# Side-chain swaps in a nanobody against ribosomal protein uL23

The starting design is a 121-residue nanobody (VHH) that sits with its CDR1 and CDR2 loops against large ribosomal subunit protein uL23 from the Patescibacteria group. All structures and binding changes here come from computation, with nothing measured at the bench.

Target sequence: MNSVLKKPILTEKTMQLASRGVFTFEVDAQADKRRIAGSVAGMYKVSVREVRTVIMHGKSRRTGKRRSVIRKPDWKKAFVRLADGQTIDAFQIGQADEKK

Starting nanobody: EVQLVESGGGTVQPGGSLRLSCEVSGTTVEFHNMGWDRQAPGKQRELVATILIWGSTNYADSVKGRFAISRDKDKNTVYLEMNNLKPEDTAVYYCDVSIGGSRYGGSEKSWGQGTQVTVSS

Folding the sequences together gives this model.
Amino acid sequence: MNSVLKKPILTEKTMQLASRGVFTFEVDAQADKRRIAGSVAGMYKVSVREVRTVIMHGKSRRTGKRRSVIRKPDWKKAFVRLADGQTIDAFQIGQADEKK
Amino acid sequence: EVQLVESGGGTVQPGGSLRLSCEVSGTTVEFHNMGWDRQAPGKQRELVATILIWGSTNYADSVKGRFAISRDKDKNTVYLEMNNLKPEDTAVYYCDVSIGGSRYGGSEKSWGQGTQVTVSS
Repeated sequence: MNSVLKKPILTEKTMQLASRGVFTFEVDAQADKRRIAGSVAGMYKVSVREVRTVIMHGKSRRTGKRRSVIRKPDWKKAFVRLADGQTIDAFQIGQADEKK
Repeated sequence: EVQLVESGGGTVQPGGSLRLSCEVSGTTVEFHNMGWDRQAPGKQRELVATILIWGSTNYADSVKGRFAISRDKDKNTVYLEMNNLKPEDTAVYYCDVSIGGSRYGGSEKSWGQGTQVTVSS
């Protein structure tokens, strides 16, 4: 019912974003930015600074139709920026450099 | 509210195999690092295996090559396959989930009720 977050999006690009404090999720297509922020904050106990969203129309096609893609329904991707110094530990793969 | 329910424990002979299951509710297994811990009689709880959201797995030295952790996102379940079991593997096995995490805030682990694994000759 209140399951706004569908799954984390884990790619080389999103790994780079995560190192900068931006975490990427597939979300409920009807979820607005405020609901997304609340869900991430509640799930991970973090402070959300900004949410950006985009509607994804599936794989591109060769025609001029940018929307009508092969098989997948539309879905929403969210980029969630956390407060400075915060991270979601589950998204960390490597370790930060040692401090001098 | 996150809940973890372990199952699949039992009594086996040395060299035997078991598959533990951990059904998760209240969250989705893909969103968190998950793992299995165990506590033998008279010992501290110890980490046995972890699976990260990226798919990487880690194991305690004592179980490497014998245990395998996996997850099934469709069933929202985490598994521990245990092969070539030894008497020292006798313990209560707990599924865990790590929620949260921050350099300024901590992650918290939740555990299930545990399932008994007994390896006896």

Numbering runs sequentially along each chain, without an antibody scheme. In CDR1, Phe31 rests against target Leu5, Lys6, Lys7, Pro8 and Met43, and its backbone hydrogen-bonds to Tyr44. Binder His32 lies against that same tyrosine, and Asn33 against target Ala90. In CDR2, Ile53 meets target Leu10, Ala90 and Phe91, while Trp54 covers Leu10, Met15 and Ile93.

Each mutant is built on and compared with the working design, the best one so far. Swaps always refer to the nanobody.

## I53S + G101Y

This mutant is predicted to bind more weakly. Ser53 replaces a hydrophobic contact with target Leu10, Ala90 and Phe91, while Tyr101 adds a ring where CDR3 only grazes Tyr44, Val46 and Thr87. The model finds no reliable docking, and either swap could be responsible.

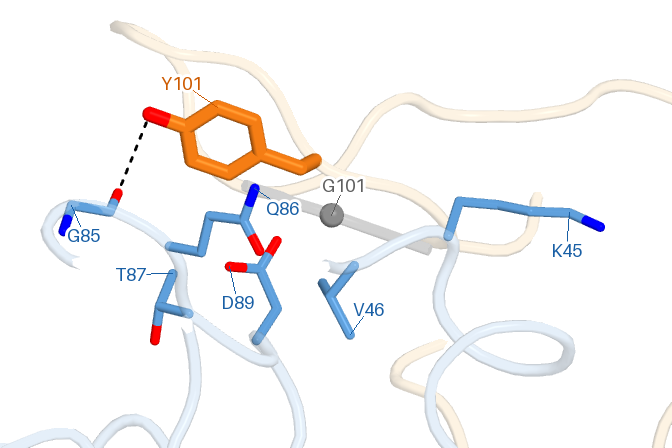
G101Y near target Val46, Thr87 and Asp89, with the old side chain in gray, the new in orange and target residues in blue. Each close-up shows one of several predicted models, with close polar atoms joined by dashes; the discussion ignores those that don't recur across predictions.

## G100L + R103S

Computed binding goes down. In CDR3, Gly100 brushes target Tyr44 and Asp89, and Arg103 brushes Gly85. The mutant's placement is uncertain, and such faint contacts explain little, though leucine may restrict a backbone that needs glycine's freedom.

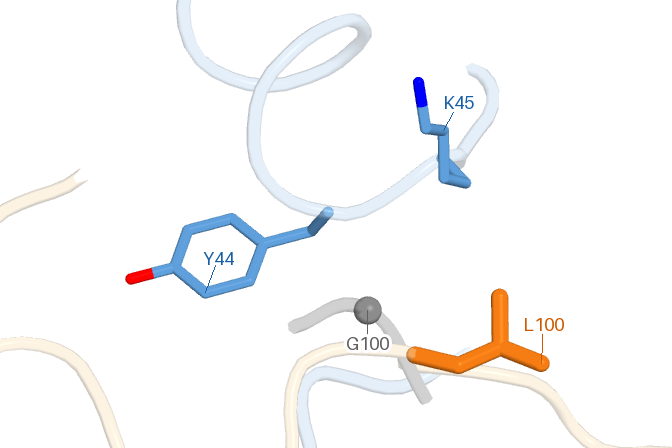
G100L beside target Tyr44 and Lys45.

## Y104S

Predicted binding is essentially unchanged, so the starting design stays. Tyrosine and serine both just skim target Gly85, suggesting that this CDR3 ring contributes little in this pose.

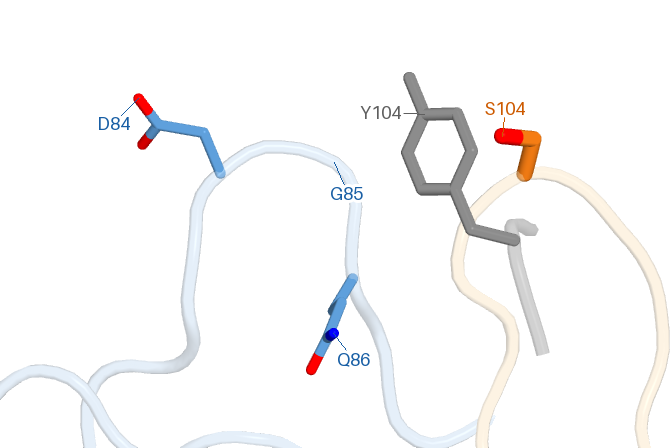
Y104S with target Asp84, Gly85 and Gln86.

## T27Y + H32S + R103K

Computed binding drops sharply, and no dependable pose emerges. Thr27 has only a glancing contact with target Met43, as Arg103 does with Gly85. Losing the His32 ring against target Tyr44 is a plausible cause, but it isn't tested alone.

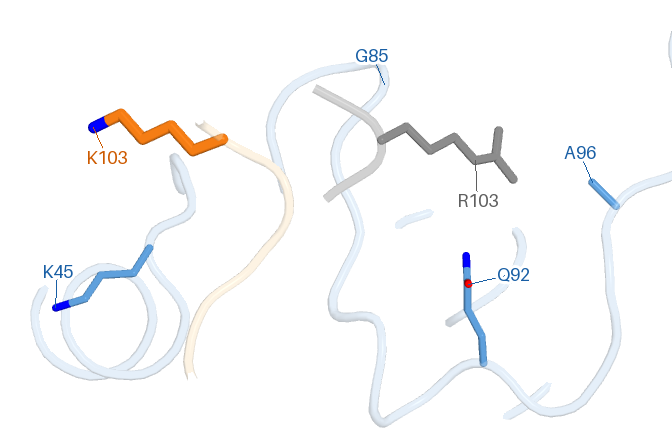
R103K overlaid on the earlier pose, with target Lys45 and Gly85.

## I53E + G101M + S102T

The prediction is much weaker binding, with no settled docking. Glu53 brings a charge to the position facing hydrophobic target Leu10 and Phe91, which is probably costly. The other swaps enlarge CDR3 residues that lightly touch target Thr87 and its surroundings, and may contribute too.

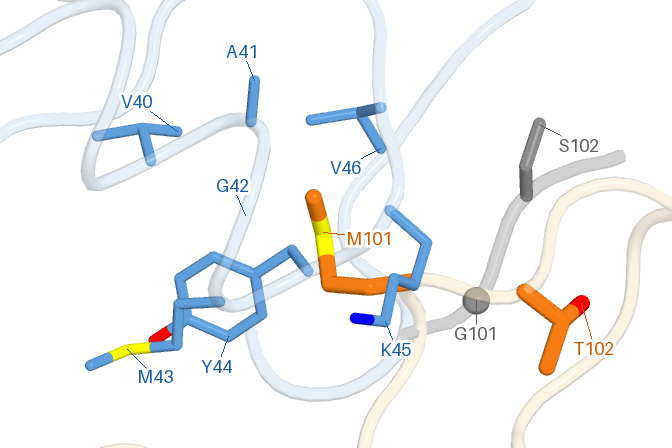
G101M and S102T overlaid on the earlier pose, with target Met43, Tyr44, Lys45 and Val46.

## F31Y + G101D + R103D

This combination is expected to bind far more weakly and cannot be placed with confidence. Phe31 nestles between the target's Lys6–Pro8 strand and helical Met43, where an added hydroxyl may not fit. The aspartates also make CDR3 more negative near target Asp89, another possible penalty.

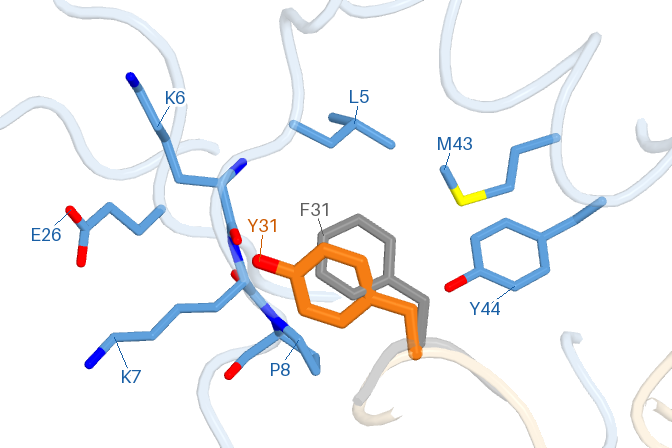
F31Y overlaid on the earlier pose, among target Leu5, Lys6, Lys7, Pro8, Met43 and Tyr44.

## I53W + S102N + R103K

Computed binding falls a long way. Tryptophan keeps position 53 hydrophobic but may be too bulky for isoleucine's place against target Leu10, Ala90 and Phe91. Ser102 and Arg103 make only marginal contacts around target Gly85, and without a trustworthy pose their swaps can't be judged.

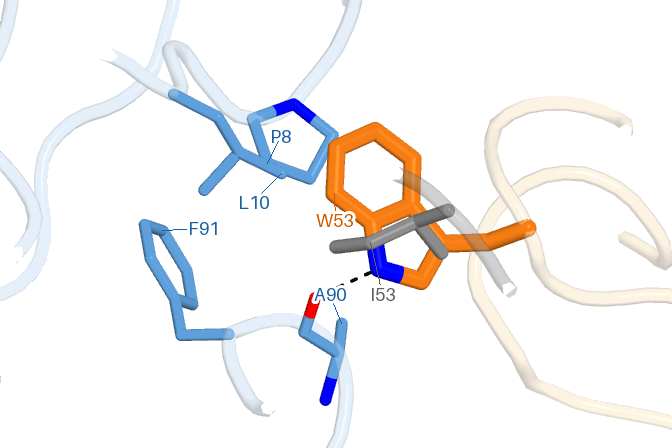
I53W against target Pro8, Leu10, Ala90 and Phe91.

## H32W + G101K + R103K

The mutant is predicted to bind more tightly and becomes the working design. The pose shifts, and Trp32 spans target Met43 and Tyr44, where histidine reached only the tyrosine. CDR3 trades fleeting contacts for firm ones: the Lys101 backbone hydrogen-bonds to target Thr87, while Lys103 pairs backbone to backbone with Lys45 and rests against Lys45 and Val46. Unchanged Ile99 now leans on target Tyr44 and Lys45 and bonds to the Asp89 backbone.

These new hydrogen bonds use the binder's main chain, so the lysines may help by positioning the loop more than through charge. R103K also appears in two losing mutants, and no single swap can take the credit.

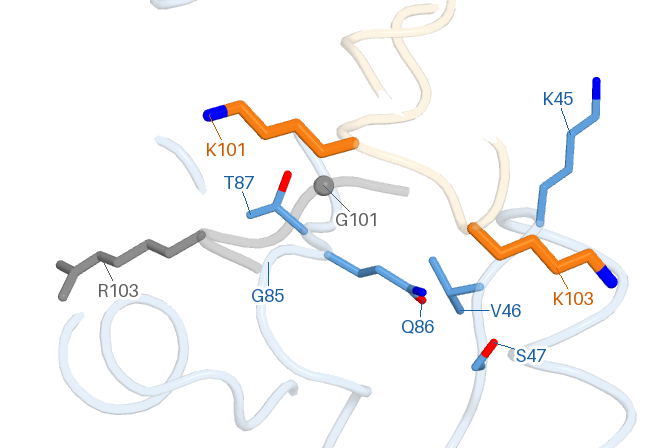
G101K and R103K near target Lys45, Val46 and Thr87, with the old binder overlaid on the new pose.

## W54V

Computed binding goes up, and the swap is kept. In the shifted pose, Trp54 touches only target Leu10, and the smaller valine preserves that contact. Binder Asn33 gains a hydrogen bond to the target's Gln92 backbone, though Ile99 loses Lys45. Removing spare bulk may let the neighbouring loops settle better.

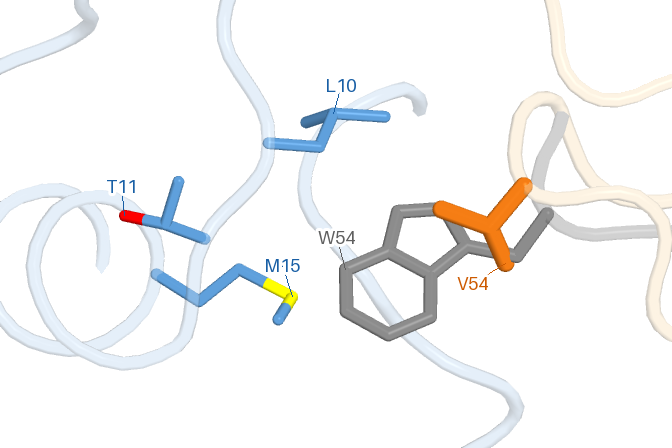
W54V beside target Leu10, Thr11 and Met15.

## F31L + W32F + G100L

Much weaker binding is predicted, and the docking becomes uncertain. Both CDR1 side chains shrink, probably covering less of the target around Pro8, Met43 and Tyr44. Leucine also replaces Gly100, whose backbone now hydrogen-bonds to target Asp89. Both mutants carrying G100L lose ground, though neither isolates it.

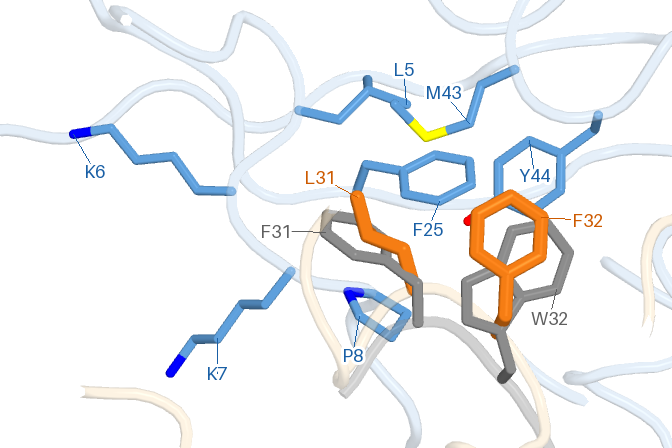
F31L and W32F with target Leu5, Pro8, Met43 and Tyr44.

## S98F + Y104N

Computed binding rises sharply, making this the working design. Phe98 keeps serine's contact with target Asp89 but offers a broader surface. Tyr104 lay against target Lys45, whereas asparagine only skims it. Binder Ile99 regains Lys45, and Gly100 loses its bond to Asp89. CDR3 may be seating better, but these modest changes don't explain so large a gain or show which swap drives it.

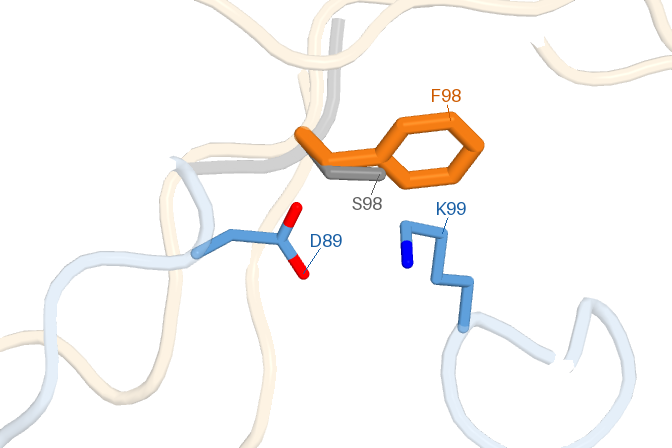
S98F near target Asp89 and Lys99.

## L52I + F98Y

This pair is predicted to bind far more weakly. Leu52 in CDR2 rests against target Ile93, while isoleucine, which branches closer to the backbone, makes no lasting contact. Tyr98 still meets target Asp89, but the binder's Asn33 loses its bond to Gln92 and Ile99 leaves Lys45. Either small change in shape could be disturbing the wider fit.

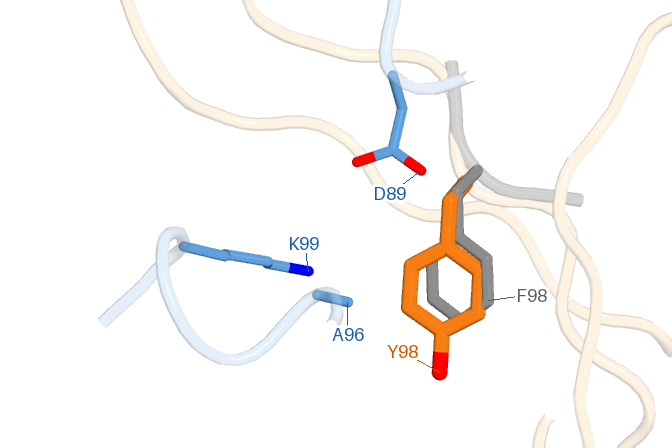
F98Y with target Asp89, Ala96 and Lys99.

## N33R + N58A

Computed binding goes down steeply. Asn33 hydrogen-bonds to the side chain of target Asp89 and the backbones of Asp89 and Gln92, and arginine trades that network for a salt bridge to Asp89. In CDR2, Ala58 cannot keep asparagine's hydrogen bond to target Gln95, and Leu52 also slips off Ile93. The new charge pair apparently doesn't make up for these losses.

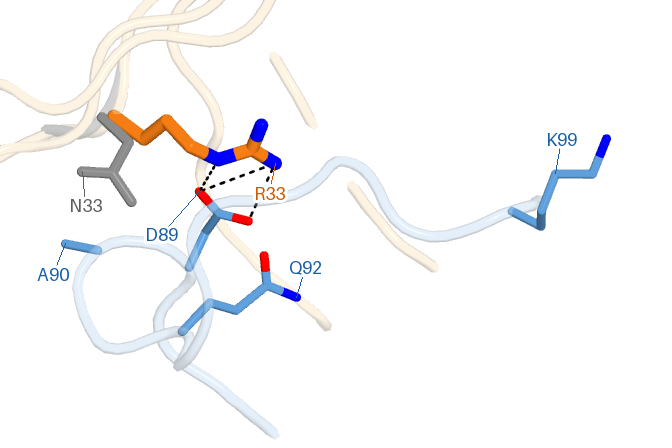
N33R near target Asp89, Ala90 and Gln92.

## K101G + K103R

Restoring these starting residues gives much weaker predicted binding. Lys101 lies along target Gln86 and Thr87, and Lys103 along Lys45, both held by backbone hydrogen bonds. Without them the model has no convincing pose even though Trp32 remains, suggesting that at least one lysine matters in its own right.

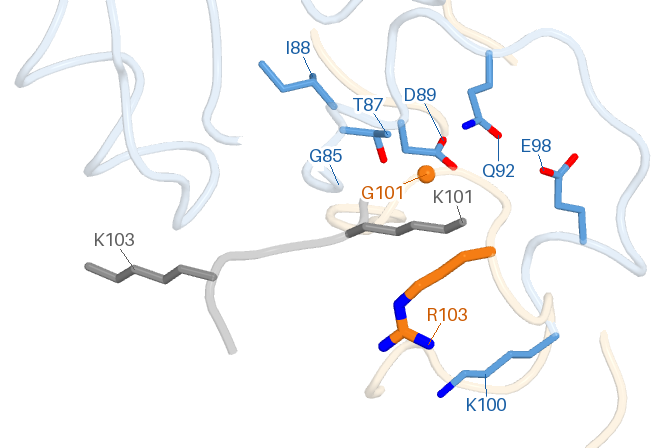
K101G and K103R overlaid on the earlier pose, with target Gly85, Thr87 and Asp89.

## W32R + K101S

Predicted binding suffers heavily, and the pose is unresolved. Arginine replaces the broad ring covering target Met43 and Tyr44 with a flexible, charged chain. Serine could in principle keep the backbone bonds to target Thr87, but offers less surface to Gln86 and Thr87. Either loss could account for the result.

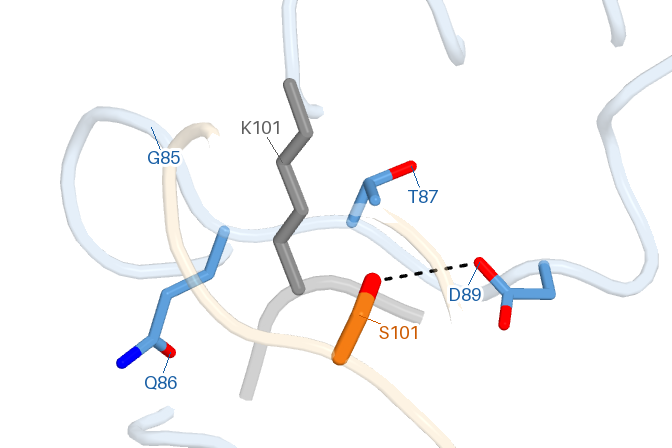
K101S beside target Gly85, Gln86, Thr87 and Asp89.

## I53G + S56G + N104R

The mutant is expected to bind far more weakly, with no credible docking. Gly53 removes the side chain touching target Leu10 and Ala90, the likeliest problem. Ser56 has no stable contact to lose, though glycine may loosen CDR2, and Arg104 adds positive charge where asparagine skims target Lys45.

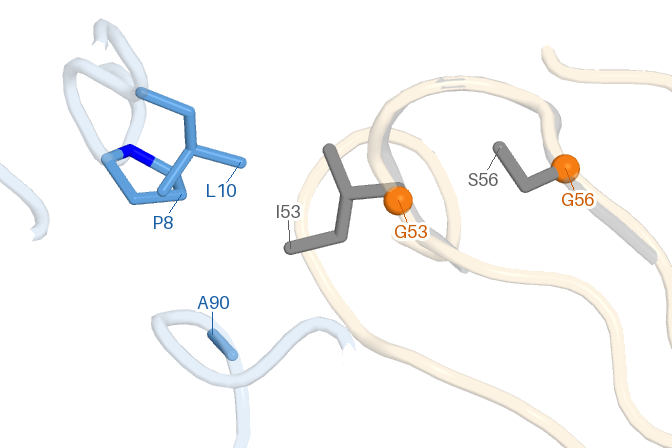
I53G and S56G overlaid on the earlier pose, with target Pro8, Leu10 and Ala90.

## The resulting design

The best design carries H32W + W54V + S98F + G101K + R103K + Y104N. It is predicted to bind much more tightly than the start, with a confidently modelled interface. That interface also includes binder Ser102 resting against target Lys45, and Glu108 forming a salt bridge with the same lysine.

Final nanobody: EVQLVESGGGTVQPGGSLRLSCEVSGTTVEFWNMGWDRQAPGKQRELVATILIVGSTNYADSVKGRFAISRDKDKNTVYLEMNNLKPEDTAVYYCDVFIGKSKNGGSEKSWGQGTQVTVSS

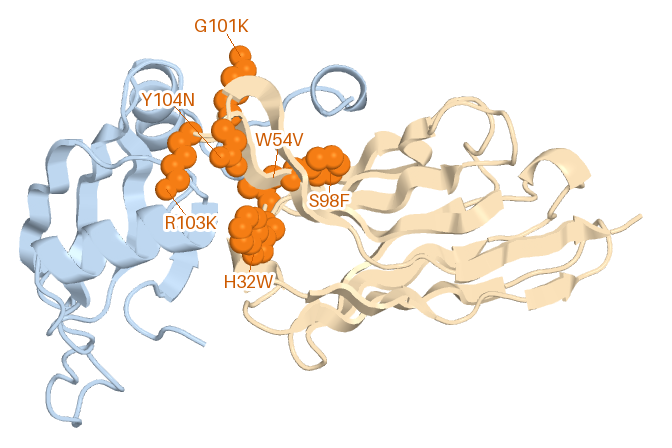
The whole final complex, with the target in pale blue, the binder in pale orange and side chains that differ from the start as orange spheres.

## What this target wants from a binder

The predictions favor aromatic cover from CDR1, with Phe31 between the target's Lys6–Pro8 strand and Met43, and Trp32 across Met43 and Tyr44. In CDR2 they favor aliphatic side chains of moderate size: Leu52 against target Ile93, and Ile53 and Val54 against Leu10.

The target's polar loops appear to want well-placed hydrogen bonds. Binder Asn33 serves Asp89 and Gln92, and Asn58 serves Gln95. The backbones of CDR3 residues Ile99, Lys101 and Lys103 pair with target Asp89, Thr87 and Lys45 respectively, with Phe98 lying against Asp89.

The modelled results argue against replacing Phe31 or Ile53, shrinking or charging Trp32, putting leucine at 100, reverting both lysines, or trading the asparagines' hydrogen bonds for a salt bridge. Most of those warnings come from combined swaps, so they are leads rather than proof about any one position. The clearest single-position lesson is at 54, where the predictions prefer a compact valine to a tryptophan making the same contact.